User: Which surface of the target, an SMI1/KNR4 family protein from Nannocystis, does this nanobody cover?

Target: MCPSSYPRRLLLEPHDDPRLAALLPAFSIIDPDRRGDPDALEKAWGVPLPPSFRGLIERIDGGSLRGRGGVLELWSTRSNLALWREDYRAFKSTPGARVVFFASDGGGSEFFFDVDDWYGCGRYAVLLADRGSDVTERVAPSFYAALERIVSGPPRNYERDILRRPRPPDSERE

Starting nanobody: QVQLVETGGGLVQPGGSLRLSCTASGFTFSRSLMTWYRQAPGKQRELVAVINPGGSRTNYTDSVRGRFTISRDNTKNMVYLQMNSLKPEDTAVYYCNVDFSRSWGQGTQVTVSS

Predicted starting complex, target first:
Amino acid sequence: MCPSSYPRRLLLEPHDDPRLAALLPAFSIIDPDRRGDPDALEKAWGVPLPPSFRGLIERIDGGSLRGRGGVLELWSTRSNLALWREDYRAFKSTPGARVVFFASDGGGSEFFFDVDDWYGCGRYAVLLADRGSDVTERVAPSFYAALERIVSGPPRNYERDILRRPRPPDSERE
Amino acid sequence: QVQLVETGGGLVQPGGSLRLSCTASGFTFSRSLMTWYRQAPGKQRELVAVINPGGSRTNYTDSVRGRFTISRDNTKNMVYLQMNSLKPEDTAVYYCNVDFSRSWGQGTQVTVSS
Repeated sequence: MCPSSYPRRLLLEPHDDPRLAALLPAFSIIDPDRRGDPDALEKAWGVPLPPSFRGLIERIDGGSLRGRGGVLELWSTRSNLALWREDYRAFKSTPGARVVFFASDGGGSEFFFDVDDWYGCGRYAVLLADRGSDVTERVAPSFYAALERIVSGPPRNYERDILRRPRPPDSERE
Repeated sequence: QVQLVETGGGLVQPGGSLRLSCTASGFTFSRSLMTWYRQAPGKQRELVAVINPGGSRTNYTDSVRGRFTISRDNTKNMVYLQMNSLKPEDTAVYYCNVDFSRSWGQGTQVTVSS
């Protein structure tokens, strides 16, 4: 049930992948003079960063990526650490299913890594969780593949959007 | 819209058993990871058990391992928590949760008292 449309090369995540450098111009960066702090994130998350994610954080401190596949708003290191409060630490529990959140879609949904492959799309697969519903979209098998999906598509699936749309409940919260 | 309804709680003596159920609707249940959490008075909500979408992989917090069993029935959109050998420290409100969402149901009270 995982996206299988990406070429095999998108499953590789080398730290210095030149394809990552090719994606940097597509980011809208708030402060181009700032760099993220991947070591601080790794310490706070308690799990190793995927190499491509580390490589991006070393070059920019937050930014927005927009394309045919949607929007990814990468949190700055400081914003991520500030959001890494008790609520998100419950998702990091040991020995549970470790998930770490790192971006939003500009709306009500947040991107996360499935560190331990609990969703069956590979370790560190990228998923998108709707904060207002419990529908989780499988985005890509890796961080780099997720970025390429945002830029190049495919567009978000109409049927998935319909399936996420709630029936009007009497007691909707958040 | 997601709805989660927990049932099966009650008062039980130490060493007893209960089976909790969570009825789920408004989402594609078979594609979702399901969890049980609990919250005792004055404590933070804590993870109890987790089950993957297919039901083939589970895990538990150490204090319940070997006593509690999470399971799911994807044809009925239900997740269960079988609780055996209950102890007073298991007293809490129990909640099911989907995909680590921030949305919670009312929960079901489990009270273990001697």

Advisor: It covers the target's Asp116–Tyr119 loop, the stretch from Arg131 to Arg138, and a patch around Asp87, Phe91 and Val99. Numbering is sequential along each chain. Every structure and binding outcome here comes from computation rather than experiment. Each variant is compared with the template, the best design so far.

User: The binder's Asp99, in CDR3, hydrogen-bonds to the target's Tyr119 and Thr136. What does Asp99Glu do to affinity?

Advisor: It sharply reduces predicted affinity, and no reliable pose emerges. The charge is unchanged, so the longer side chain probably overshoots its partners.

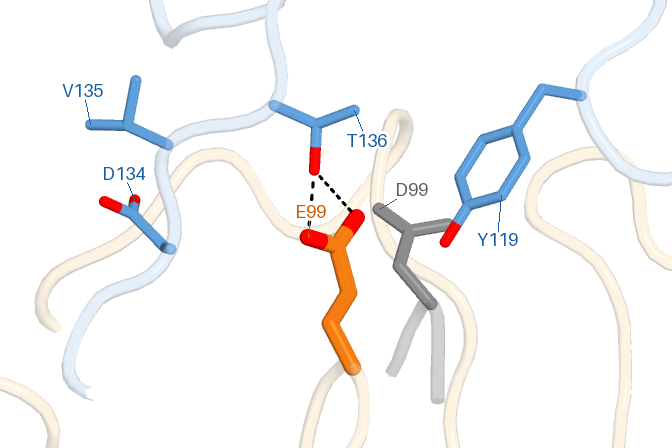
Asp99Glu near the target's Tyr119 and Thr136, with the old side chain gray, the new one orange and target residues blue. The close-ups each come from a single predicted structure, whose polar contacts are dashed; some don't hold up in repeat predictions, and the text doesn't count them.

User: Arg57, in CDR2, hydrogen-bonds to the backbone of the target's Asp116 and Asp117 and rests on Trp118. Is Arg57Phe favourable or unfavourable?

Advisor: Strongly unfavourable in the prediction, with the binder's placement uncertain. Phenylalanine could pack, but cannot donate those hydrogen bonds.

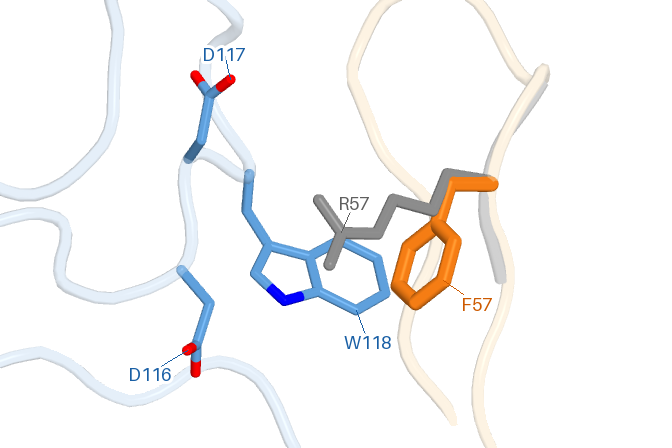
Arg57Phe overlaid on the template's pose, beside the target's Asp116, Asp117 and Trp118.

User: Leu33, in CDR1, lies against the target's Trp118 and Tyr119. True or false: Leu33Trp strengthens binding.

Advisor: False; predicted binding gets much weaker, without a dependable pose. Tryptophan is probably too bulky beside those rings.

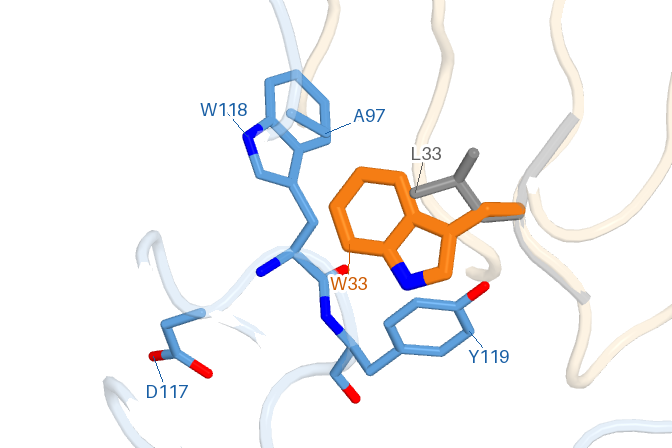
Leu33Trp overlaid on the template's pose, near the target's Trp118 and Tyr119.

User: Phe100, in CDR3, nestles against the target's Phe91 and Val99. Does binding go down after Phe100Ile?

Advisor: Yes, predicted binding goes down, and the pose is uncertain. A branched side chain may fill this hydrophobic patch less well than a flat ring.

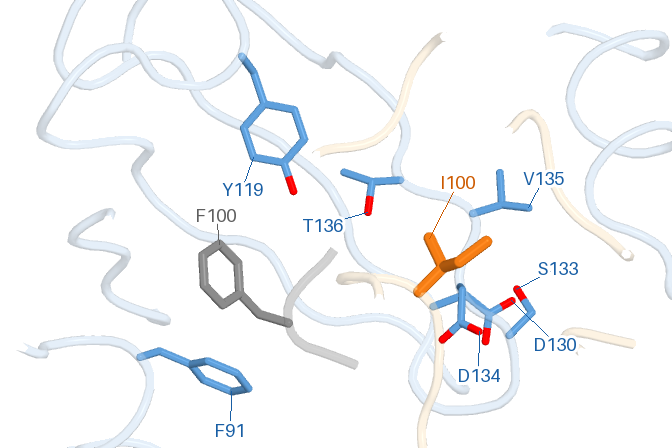
Phe100Ile overlaid on the template's pose, near the target's Phe91 and Tyr119.

User: Phe27, in CDR1, has no stable contact, while Asn59, in CDR2, touches the target's Pro95 and Trp118 and hydrogen-bonds to Pro95's backbone. Does Phe27Trp with Asn59Asp retain, exceed or fall short of the template's binding?

Advisor: It far exceeds it in the prediction and becomes the template. The pose shifts, and Trp27 meets the target's Ala129–Arg131, Asp134 and Val135. Asp59 keeps the packing but loses the hydrogen bond. The larger ring may help by reaching the loop, though this pair cannot separate the edits.

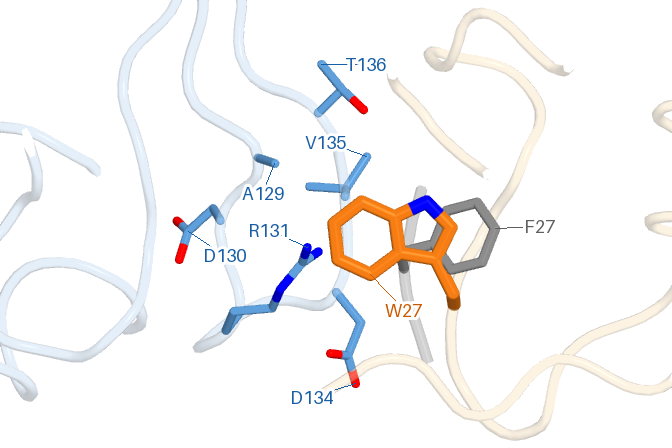
Phe27Trp near the target's Ala129–Arg131 and Asp134–Thr136, with the old binder overlaid on the new pose.

User: Ser56 in CDR2 and Ser103 in CDR3 make no lasting contact, and Phe100 touches the target's Phe91, Ala97 and Val99. What do Ser56Asp, Phe100Tyr and Ser103Leu do to affinity?

Advisor: They greatly reduce predicted affinity. The binder docks differently, with Tyr100 at the target's Gly62, Gly63 and Trp75, Leu103 at Leu83, and Asp56 free. The added hydroxyl may suit the original hydrophobic patch poorly, but it is not tested alone.

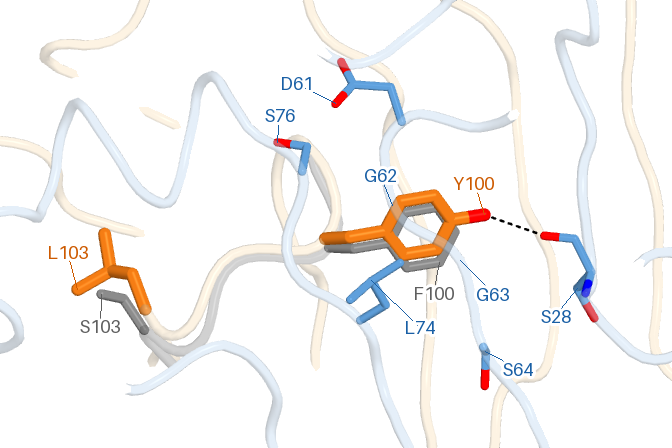
Phe100Tyr and Ser103Leu near the target's Gly62, Gly63 and Ser76, with the old binder overlaid on the new pose.

User: Ser101, in CDR3, only grazes the target's Arg131. Is Ser101Lys favourable or unfavourable alongside Ser56Asp and Ser103Leu, at those two non-contacting positions?

Advisor: Favourable, by the prediction, and all three carry forward. In a shifted pose, Lys101 hydrogen-bonds to the target's Thr136 and the backbone of Asp130, Ser133 and Val135. Asp56 and Leu103 form no steady contacts. Lysine's reach and amino group plausibly suit this loop, although the gain belongs to the trio.

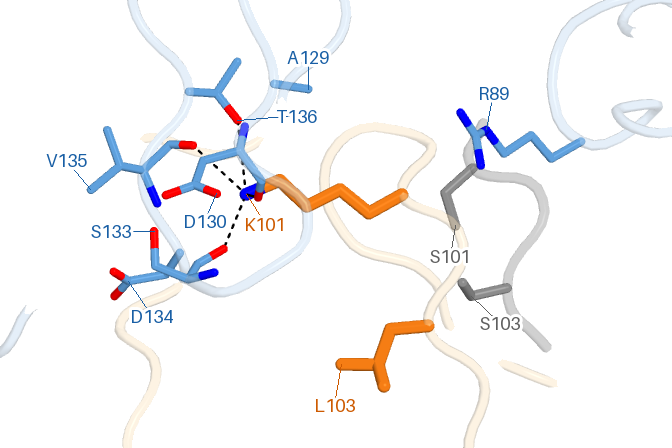
Ser101Lys and Ser103Leu, with the target's Asp130 and Ser133–Thr136.

User: In CDR1, Thr28's backbone now hydrogen-bonds to the target's Asp134. Thr58, in CDR2, brushes Trp118, and Lys101 holds the Asp130 loop. True or false: Thr28Glu, Thr58Val and Lys101Ser together strengthen binding.

Advisor: False; modelled binding gets far weaker. In a different pose, Glu28 has no stable partner, Val58 skims the target's Ile30, and Ser101 skims Trp75 and Ser79. Losing lysine's bonds could contribute, as could bringing an acid near Asp134.

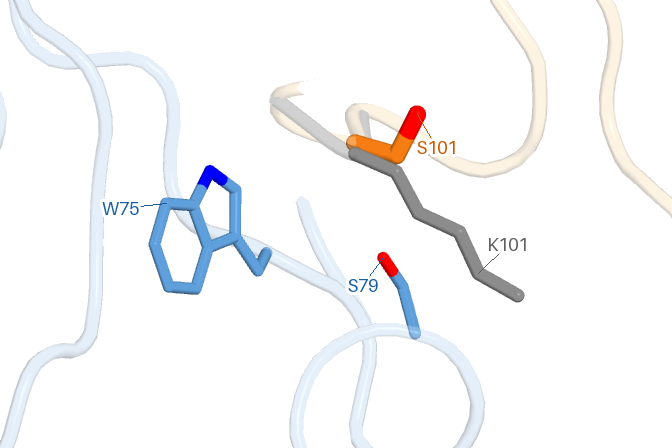
Lys101Ser near the target's Trp75 and Ser79, with the old binder overlaid on the new pose.

User: The binder's Asn97, in CDR3, has no persistent target contact. Does binding go down after Asn97Asp?

Advisor: No, predicted binding goes up instead, making this the template. Asp97 has no steady contact either, but framework Leu47 now meets the target's Thr94, and Lys101 gains packing and a backbone hydrogen bond with Arg131. The effect looks indirect, and the contacts do not reveal its cause.

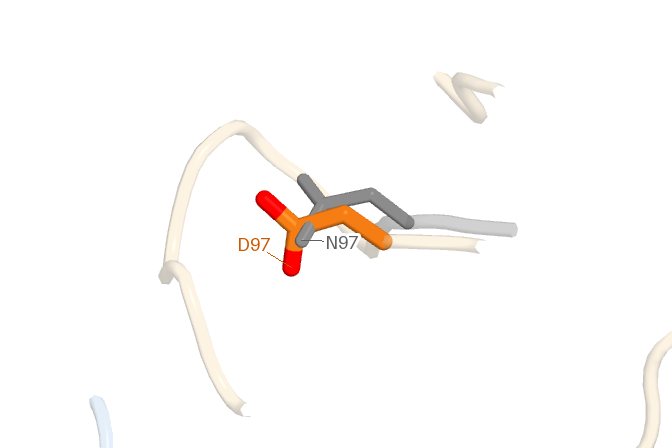
Asn97Asp, with no target residue close enough to draw.

User: Asp59 rests on the target's Thr94 and Trp118, and Lys101 bonds along the Asp130 loop. Does Asp59Asn with Lys101Ser retain, exceed or fall short of the template's binding?

Advisor: It is predicted to fall far short. Asn59 regains its hydrogen bond to the target's Pro95 backbone, while Ser101 loses hold of the loop. Serine is probably too short, though either edit may contribute.

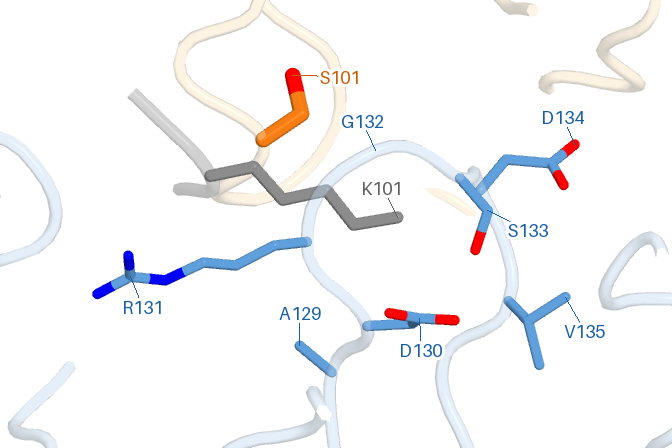
Lys101Ser beside the target's Ala129–Val135.

User: Trp27 now lies on the target's Ser133 and Asp134. What does Trp27Phe do to affinity?

Advisor: It reduces predicted affinity. Phe27 keeps only Asp134, while Thr28 loses its hydrogen bond, Phe100 its contact with the target's Phe101, and Lys101 its contact with Ala129. This lone edit suggests that the larger ring helps seat the whole interface.

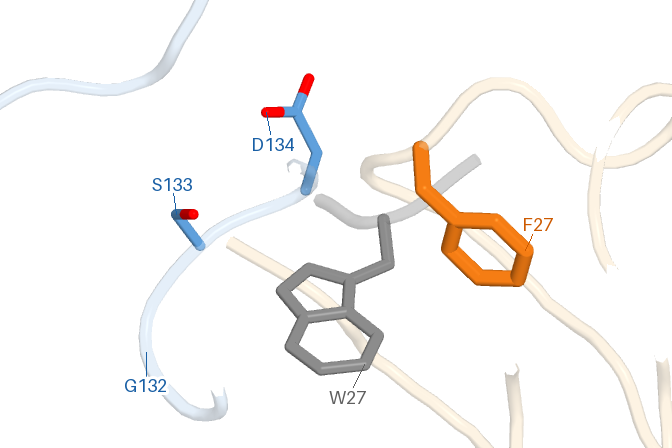
Trp27Phe beside the target's Gly132, Ser133 and Asp134.

User: Arg31, in CDR1, hydrogen-bonds through its backbone to the target's Arg138, despite their like charges. Arg57 still holds the Asp116 loop. Is Arg31Asp with Arg57Phe favourable or unfavourable?

Advisor: Very unfavourable as modelled, with no trustworthy pose. Arg57Phe alone does similar damage earlier, so the charge reversal cannot be judged separately.

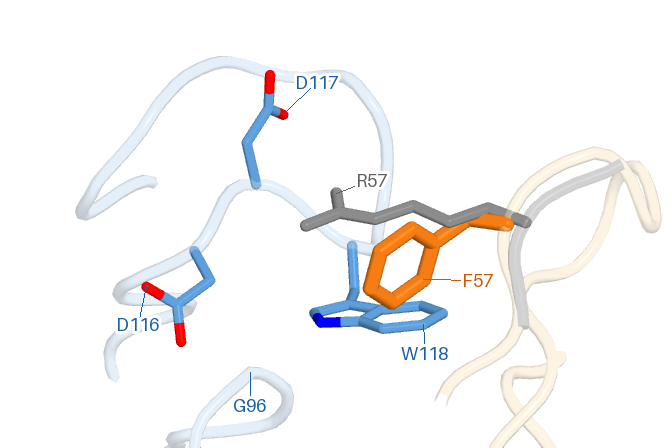
Arg57Phe overlaid on the template's pose, near the target's Gly96 and Asp116–Trp118.

User: True or false: Arg57Met, replacing that same contact with the target's Asp116–Trp118, strengthens binding.

Advisor: False; computed binding gets much weaker, and the pose is unreliable. Methionine is long and flexible but, like phenylalanine, lacks arginine's charge and hydrogen-bond donors, which this acidic loop seems to need.

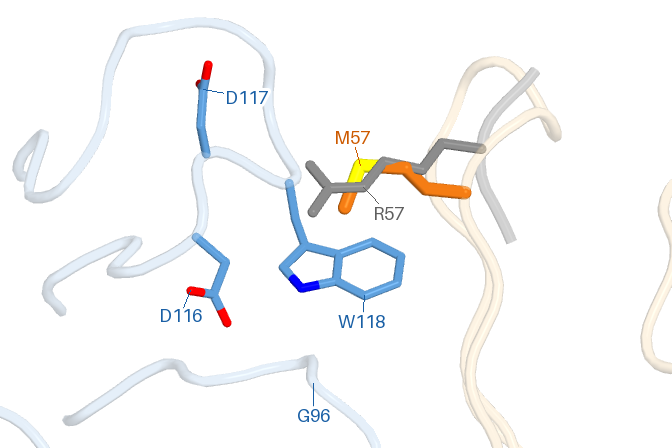
Arg57Met beside the target's Gly96 and Asp116–Trp118.

User: Pro53, in CDR2, lightly touches the target's Trp118, Tyr119 and Arg138, and Phe100 sits on its Phe91, Val99 and Phe101. Does binding go down after Pro53Lys with Phe100Ile?

Advisor: Yes, predicted binding drops steeply. Ile100 keeps the same partners, but Lys53 brings positive charge near the target's Arg138, and Arg31 loses its hydrogen bond there. Repulsion may add to the cost already seen for isoleucine.

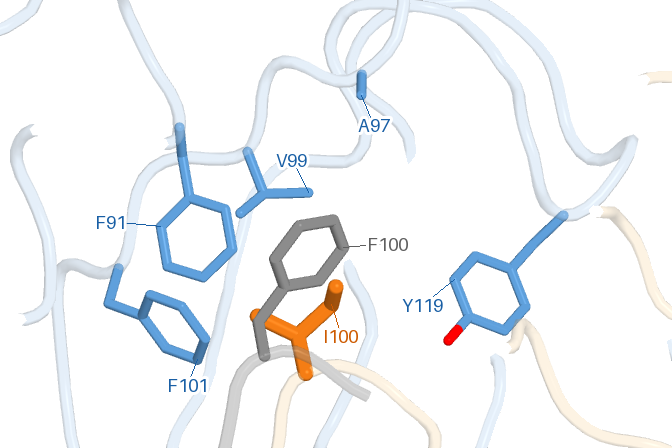
Phe100Ile among the target's Phe91, Val99 and Phe101.

User: Arg57 and Lys101 hold their respective loops, and Leu103 now touches the target's Arg131. Does combining Arg57Tyr, Lys101Ser and Leu103Ser retain, exceed or fall short of the template's binding?

Advisor: It falls well short in the prediction, with no credible pose. Removing both long, basic side chains probably loosens both loops, though the individual costs are unresolved.

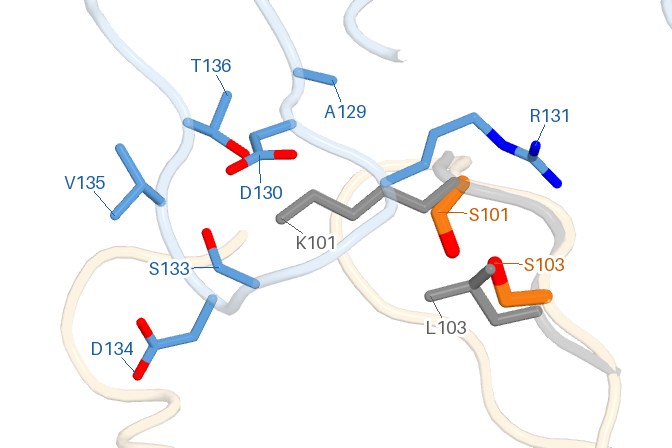
Lys101Ser and Leu103Ser overlaid on the template's pose, near the target's Ala129–Arg131 and Ser133–Thr136.

User: Which design is best overall, and what does this target want?

Advisor: The best carries Phe27Trp, Ser56Asp, Asn59Asp, Asn97Asp, Ser101Lys and Ser103Leu. Its modelled interface is confident, and its predicted binding is far better than the start's.

Final nanobody: QVQLVETGGGLVQPGGSLRLSCTASGWTFSRSLMTWYRQAPGKQRELVAVINPGGDRTDYTDSVRGRFTISRDNTKNMVYLQMNSLKPEDTAVYYCDVDFKRLWGQGTQVTVSS

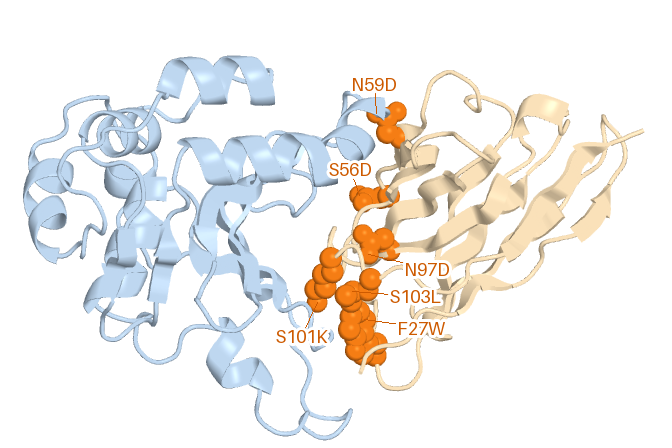
The final complex, with the target pale blue, the binder pale orange and the changed side chains as orange spheres.

Advisor: The predictions favor long, basic hydrogen-bond donors against two target loops: Arg57 at Asp116 and Asp117 and, though never tested alone, Lys101 along Asp130–Thr136. They favor a short acid at binder position 99 for the target's Tyr119 and Thr136, leucine at 33 against Trp118, phenylalanine at 100 on the Phe91 patch, and tryptophan at 27 over Ser133 and Asp134. Asp97 appears to help indirectly.

They disfavor uncharged replacements at 57, extra size at 33 or 99, isoleucine at 100 and phenylalanine at 27. Lys53, Tyr100 and a return to Ser101 also look risky, but that evidence comes only from combined edits.